# Designing a minibinder for flagellar FliJ

The surface this binder covers lies mainly along the first helix of the flagellar protein FliJ, with a neighbouring helical stretch from later in the chain. It mixes lysines and arginines with leucines, valines, a phenylalanine and a few glutamates. The binder is an 89-residue miniprotein with three helices.

Target sequence: MANDSKSEKLRRLVGVQRQLERLAEFELSVSIARQAEVATSIDMTINAISSVDPIHKQFSKNYSDRLTRLFIKKQQLAAQQTMQEARVLKEKTKADRLQDRMKEAEILEERLMEDERMYDLVDLGLLMATPASSKLDDP

Starting binder: DELTEEEKERNERYRKKRKKLGKEAYKQAKEVQDIVDSGDFDDLDEDEQALLVILGKVLATFMDAAKNGTLASADIVRALRKLGEKLLA

Backbone model:
């Protein structure tokens, strides 16, 4: 129920934006892991083709078809990774910008509180240094 | 094509991680909703107020769907991300 300062409200907005950044980073990490799996599968398929006796050409066709599918998947994942890298940078940039606004608000709020404290000390000093002048009137 | 058992297990791990991240994002978004409900945001810049108001509207819509048990937390995060792109671009 207490009124939040501007910096406290911005901190909550930064929190949301940082979670979006974390989600983007996770999706990128999934794509990188899947690309590594596809690269391993390509290597294994190439090795299997290299070991096939020319007399067993029907096995060579099956491996060739699989290799074609793996290259298509590799290209799809590479395109996806490029878009996801851009997404991570975009979310990070948004979060960093919003966090900078939050920090600026914190600094201003701290300066205003210190200025108020200084004015309070000056006012108290003036009250203590300026004795009340009174005149007792006996009629 | 049918998924192998390894692919099914991997996909389930990714699904669980997405759900966890979505719950975390939803928790953060609820704290923003408190500011919207209070009306105490005149000290924010106009673009920040616009973001706050739209986040509140998105959350209110998804909370109704979540009460009915029809919406996953990851869907909420996806919607918030799309709206944020429009407002902070």

All structures and effects on binding described here come from a predictive model, not from laboratory measurements. Each candidate is built on the working design, the best so far, and compared with it. Changes are always to the binder.

## 1. F41E + E48D

Q: Loop residue F41 only grazes target K9, while E48 in helix 2 rests against target L10 and forms a salt bridge with target R101. What does F41E + E48D do?

A: The candidate ranks far worse and is dropped. The model cannot place it reliably on the target. Aspartate may be too short to do glutamate's job, or the loop may need its aromatic ring, but the pair cannot separate these explanations.

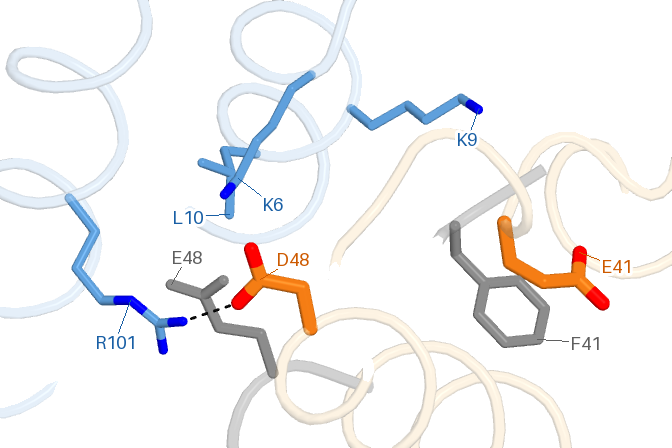
E48D and F41E near target K6, K9, L10 and R101, with old side chains gray, new ones orange and target residues blue. In every panel, a dashed line is a polar contact in that particular model; only those that persist from model to model count as bonds in the text.

## 2. E31K + I35A

Q: In helix 1, E31 makes a backbone hydrogen bond with target R12, and I35 lies against target K9 and R12. How does E31K + I35A fare?

A: The predicted effect is strongly negative, and no dependable complex emerges. Lysine brings positive charge toward a positive patch, while alanine removes nonpolar bulk. Either could be responsible.

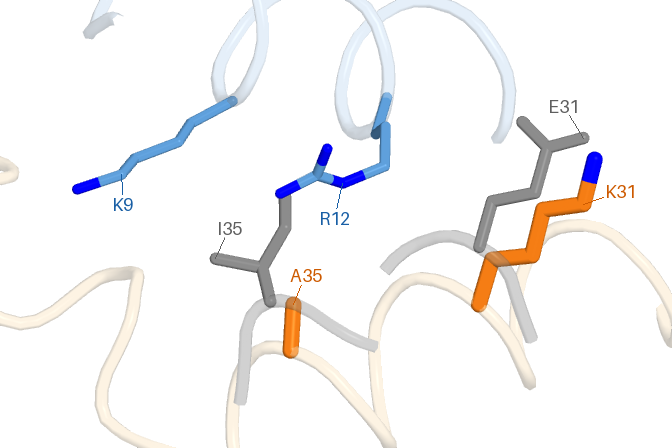
I35A and E31K beside target K9 and R12.

## 3. E24T + E85Q

Q: E24 in helix 1 brushes target Q19. E85 in helix 3 pairs with target R87 but also sits near the negative target E91. What follows from E24T + E85Q?

A: It ranks worse. T24 settles against target Q19, but Q85 only skims target R87 and K90, and binder E31 loses its hydrogen bond with target R12. The lost polar interactions may outweigh any relief from repulsion.

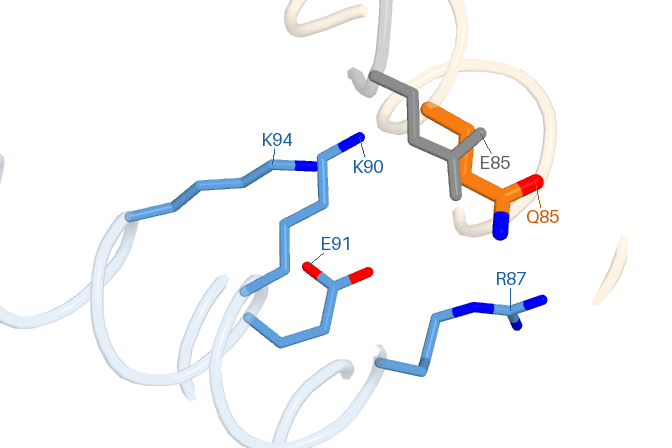
E85Q with target R87, K90, E91 and K94.

## 4. K17E + R18M + F41D

Q: K17 and R18 in helix 1 both lean on target F26, R18 also bridges to target E27, and loop residue F41 just reaches target K9. What happens with K17E + R18M + F41D?

A: The predicted effect is negative, so the starting binder remains the working design. The placement is too uncertain to read contacts from. Methionine cannot form arginine's salt bridge, which is one plausible cost among several.

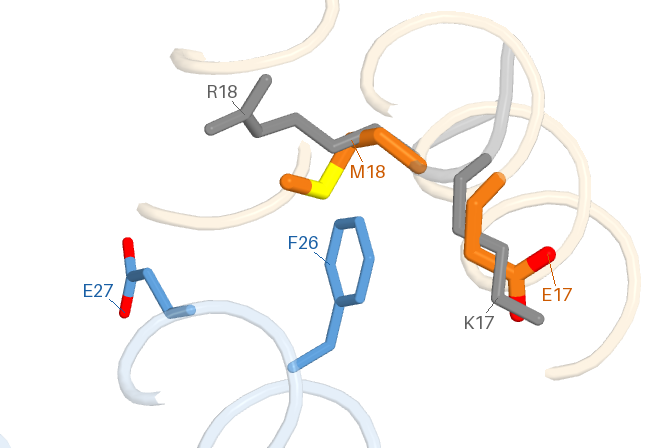
R18M and K17E beside target F26 and E27.

## 5. R81Q + A89D

Q: R81 in helix 3 touches target L20 and R87, putting two arginines close together. The terminal A89 has no lasting contact. Where does R81Q + A89D land?

A: It ranks better and becomes the working design. Q81 still touches target R87, D89 gains a backbone hydrogen bond with target R97, and binder R18 now also lies against target E27. Neutral glutamine probably relieves repulsion, though A89D may contribute too.

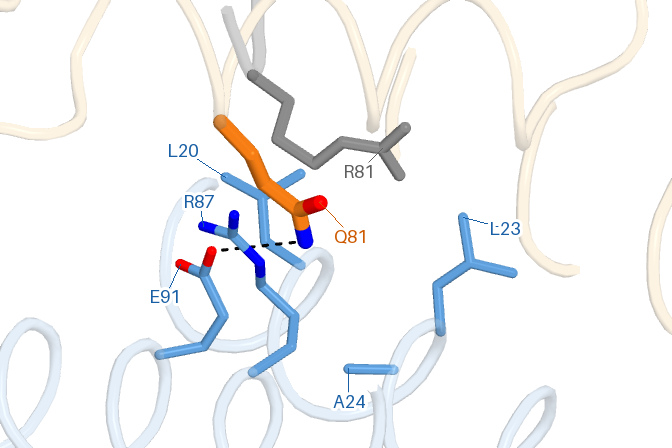
R81Q among target L20, L23, R87 and E91.

## 6. A29E + E48D + V77M

Q: A29 in helix 1 lightly touches target V16, E48 meets target L10 and R101, and V77 in helix 3 sits against target L20 and L23. What comes of A29E + E48D + V77M?

A: This candidate ranks far worse, with no reliable docking. A charge near valine, a shortened acid and a longer side chain among leucines could each disturb the fit. E48D has now appeared in two large setbacks, though never alone.

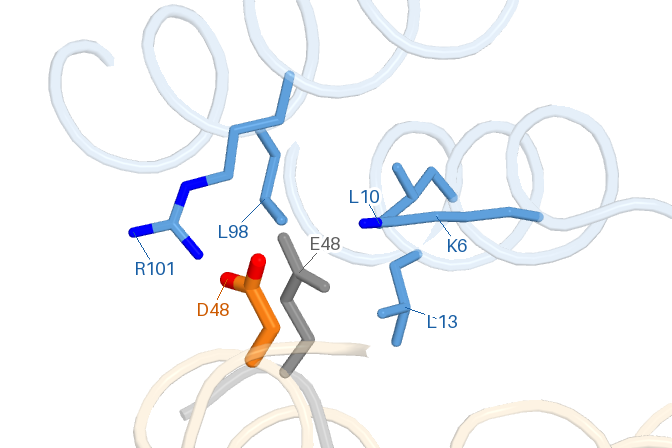
E48D laid onto the earlier design's pose, near target K6, L10 and R101.

## 7. R18M + G84H

Q: R18 lies along target F26 and salt-bridges to target E27, while G84 in helix 3 makes a backbone hydrogen bond with target K94. How does R18M + G84H compare?

A: The predicted effect is negative. M18 still touches target F26 and E27, but without the charge pairing, and H84 hydrogen-bonds to target Q17. Binder D1 gains a bridge to target R66, while binder L80 and L88 lose contacts. Both the missing E27 bridge and the shifts along helix 3 may matter.

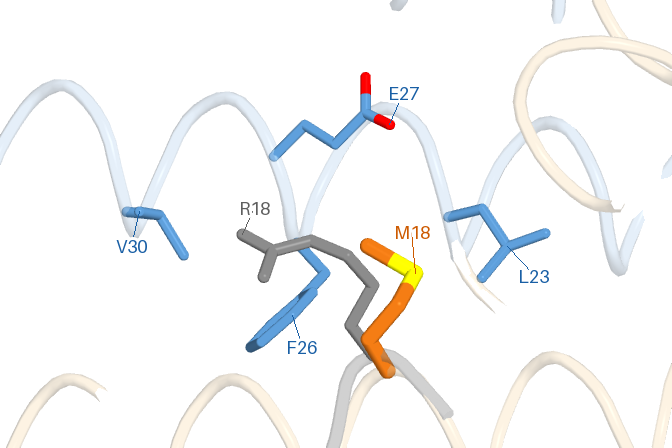
R18M with target L23, F26, E27 and V30.

## 8. E48D + Q81K + L88F

Q: E48 engages target L10 and R101. In helix 3, Q81 touches target R87, and L88 meets target K94, R97 and L98. What is the effect of E48D + Q81K + L88F?

A: It ranks far worse. D48 keeps the bridge to target R101 but leaves target L10, and binder D47 loses its own bridge to that arginine. Neither K81 nor F88 holds a steady contact. Glutamate's extra length again seems useful, although restoring positive charge near target R87 could also hurt.

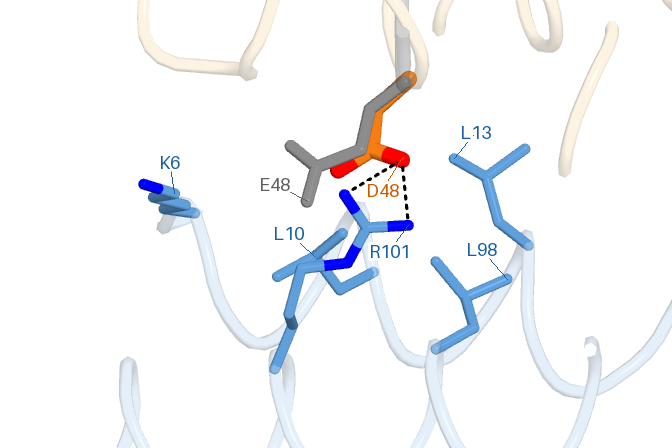
E48D among target K6, L10, L13, L98 and R101.

## 9. R10E + R18M

Q: In helix 1, R10 and R18 form salt bridges with target E37 and E27, respectively. What does R10E + R18M bring?

A: The candidate ranks worse. E10 now faces the like charge of target E37, and M18 retains only target F26. This acidic stretch of the target appears to prefer positive partners, consistent with every candidate carrying R18M.

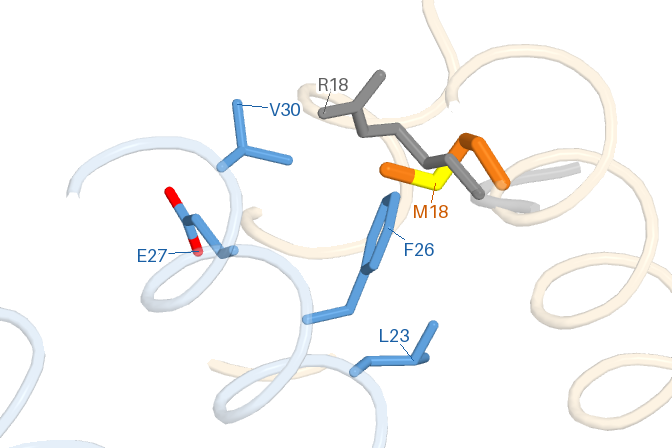
R18M near target F26, E27 and V30.

## 10. A25S + L52Y

Q: A25 in helix 1 rests on target Q19, and L52 in helix 2 on target L13. How does A25S + L52Y turn out?

A: The predicted effect is strongly negative, and the model finds no convincing arrangement. Tyrosine may be too large or polar for a contact between leucines, though a cost from serine cannot be excluded.

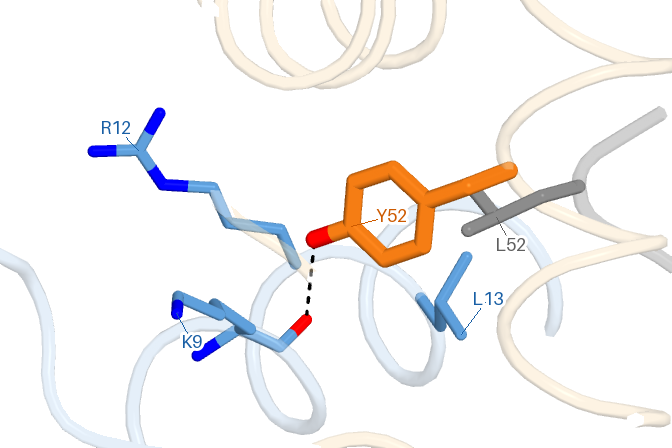
L52Y beside target K9, R12 and L13.

## 11. Y14A + A25G

Q: Y14 in helix 1 covers target F26 and V30, and A25 sits against target Q19. What results from Y14A + A25G?

A: The predicted effect is positive, and both changes join the working design. A14 still meets target F26, while G25 hardly reaches target Q19. Binder V32, D43 and E48 gain packing against target V16, K9 and R101, respectively, as binder L51, V77 and L80 lose some. Smaller side chains may let the binder settle differently, but the contacts do not clearly explain the gain.

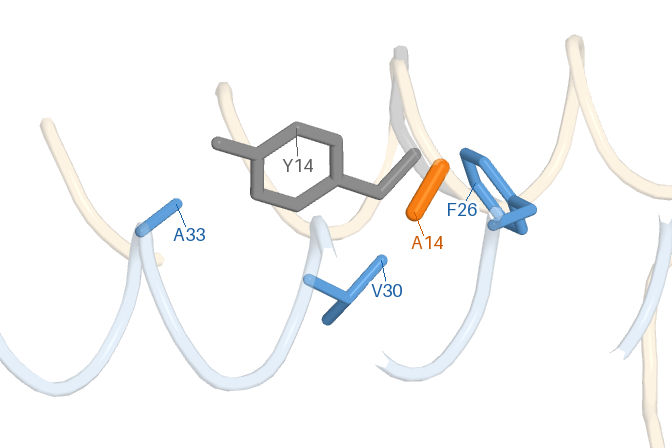
Y14A with target F26, V30 and A33.

## 12. Q28K + R78E + G84H

Q: Q28 in helix 1 lies over target G15 and hydrogen-bonds to the backbone of target V16. In helix 3, R78 and G84 currently make no lasting target contact. What about Q28K + R78E + G84H?

A: It ranks better, and all three changes carry forward. K28 stays over target G15 and hydrogen-bonds to target Q19, despite the nearby positive target R22. E78 and H84 find no steady partner on the target. The new hydrogen bond may help, but indirect effects from helix 3 are also possible.

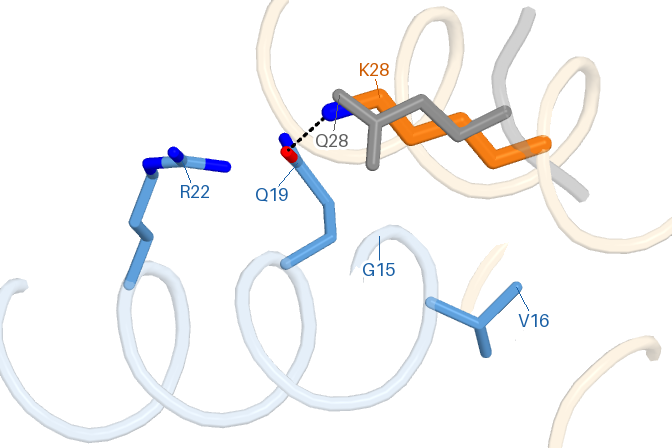
Q28K near target G15, V16, Q19 and R22.

## 13. L21Q + K28G

Q: L21 in helix 1 nestles against target L23 and F26, and both its backbone and K28 take part in contacts around target Q19. How does L21Q + K28G perform?

A: It ranks far worse, leaving the binder's position uncertain. Glutamine probably suits the hydrophobic patch poorly, while glycine removes a contacting side chain and may loosen the helix.

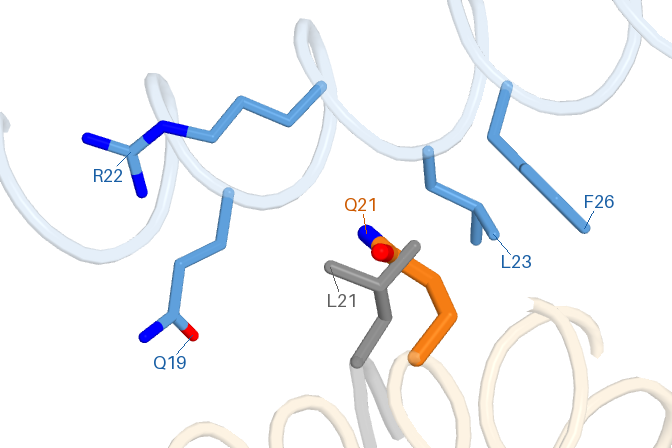
L21Q beside target Q19, R22, L23 and F26.

## 14. Y26L + V32A

Q: In helix 1, Y26 has no regular contact with the target, whereas V32 touches target R12, L13 and V16. What does Y26L + V32A do?

A: The predicted effect is about neutral, and the working design stays. L26 remains out of contact, and A32 only brushes valine's former partners. Hydrogen bonds to target Q19 disappear, but binder K28 and I35 gain packing against target Q19 and L13, respectively, which may compensate.

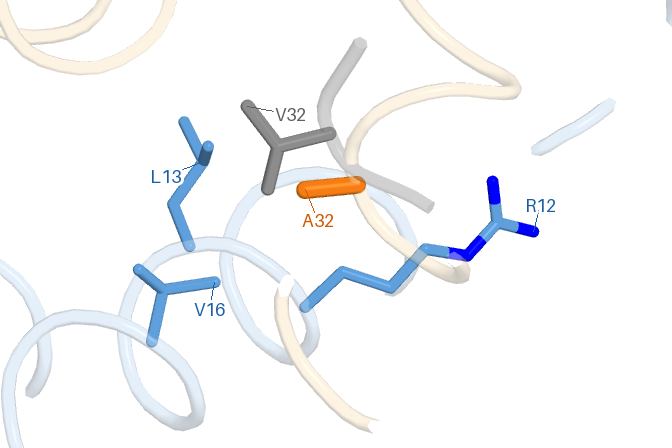
V32A with target R12, L13 and V16.

## 15. L44G + V58I

Q: Loop residue L44 lies against target K6 and L10, and V58 in helix 2 meets target L20. Where does L44G + V58I rank?

A: It ranks far worse. Neither new residue keeps a steady contact, and binder D40 loses its salt bridge to target K9, although binder F41 now rests on that lysine. Glycine plausibly removes a hydrophobic anchor and makes the loop more flexible. Isoleucine's added bulk may also interfere.

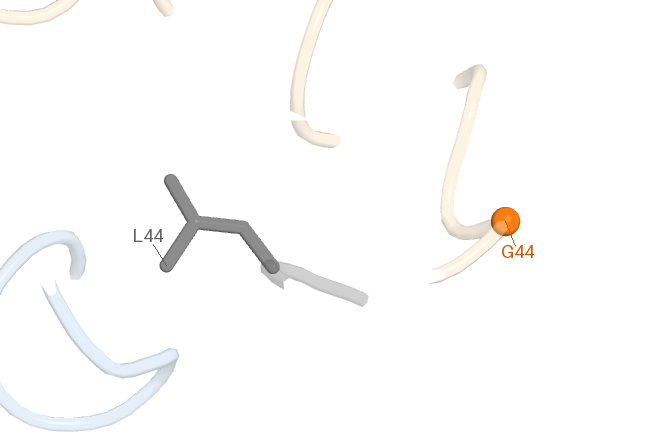
L44G, with the old binder laid onto the new pose.

## 16. K28M + D40L

Q: K28 contacts target G15 and Q19, while loop residue D40 holds target K9 through a salt bridge and a backbone hydrogen bond. What follows from K28M + D40L?

A: The predicted effect is strongly negative, with no trustworthy model of the complex. Leucine cannot pair with lysine's charge, which makes D40L a reasonable suspect, but its effect is not isolated from that of K28M.

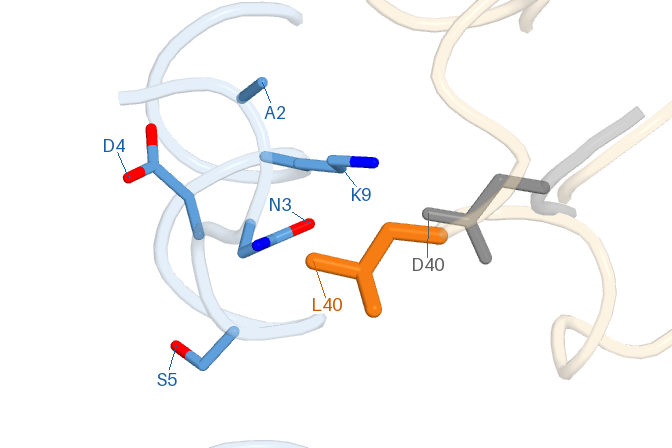
D40L near target N3, D4, S5 and K9.

## 17. A29P + L52P

Q: A29 in helix 1 sits at the edge of target V16, and L52 in helix 2 presses on target L13. How does A29P + L52P fare?

A: The candidate ranks far worse and cannot be placed with confidence. Proline lacks the backbone hydrogen that helical bonding uses, so the damage may lie in the binder's own fold.

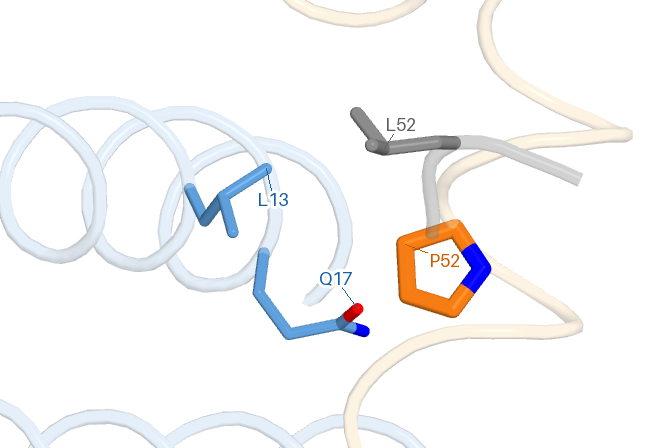
L52P laid onto the earlier design's pose, beside target L13 and Q17.

## 18. K17I + K28Y

Q: K17 rests on target F26. K28 covers target G15 and hydrogen-bonds to target Q19, close to target R22. What happens with K17I + K28Y?

A: It ranks about the same and is not adopted. I17 keeps the contact with target F26, and Y28 spreads over target G15, V16 and Q19. Position 17 may need only a hydrocarbon surface, and broader packing at 28 may stand in for the hydrogen bond.

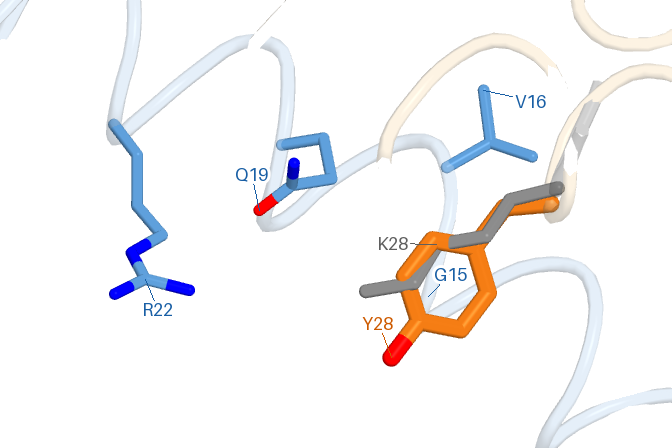
K28Y with target G15, V16, Q19 and R22.

## The resulting design

The best design overall is candidate 12, which carries Y14A + A25G + Q28K + R78E + R81Q + G84H + A89D. It ranks far better than the start, and its interface is predicted with confidence.

Final binder: DELTEEEKERNERARKKRKKLGKEGYKKAKEVQDIVDSGDFDDLDEDEQALLVILGKVLATFMDAAKNGTLASADIVEALQKLHEKLLD

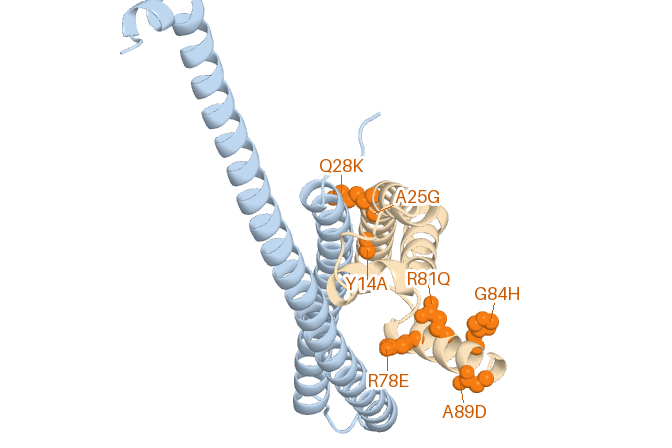
The whole final complex, with the target pale blue, the binder pale orange and side chains that differ from the start as orange spheres.

## What this target wants from a binder

The predictions favor an interface carried by binder helices 1 and 2 and the loop between them. Since every candidate combines changes, preferences at single positions are inferences.

At the ends of the site, they favor opposite charges. Binder D40, D43, D45, D47 and E48 meet the positive patch of target K6, K9 and R101, with glutamate apparently preferable to aspartate at 48. At the other end, binder R10 and R18 pair with target E37 and E27.

Along the target helix, they favor well-fitted aliphatic side chains: binder L44 on target L10, binder L52 on target L13, binder V58 on target L20, and binder L21 on target L23 and F26. Small residues at binder positions 14 and 25, lysine at 28 and neutral glutamine at 81 accompany improvements. Isoleucine at 17, tyrosine at 28 and alanine at 32 appear tolerated.

The predictions disfavor candidates that strip the charge from binder positions 18 or 40, reverse it at 10 or 31, or put an acid at 29 or 41. They also argue against replacing the interface leucines with polar, bulky or very small residues, and against proline within the contacting helices.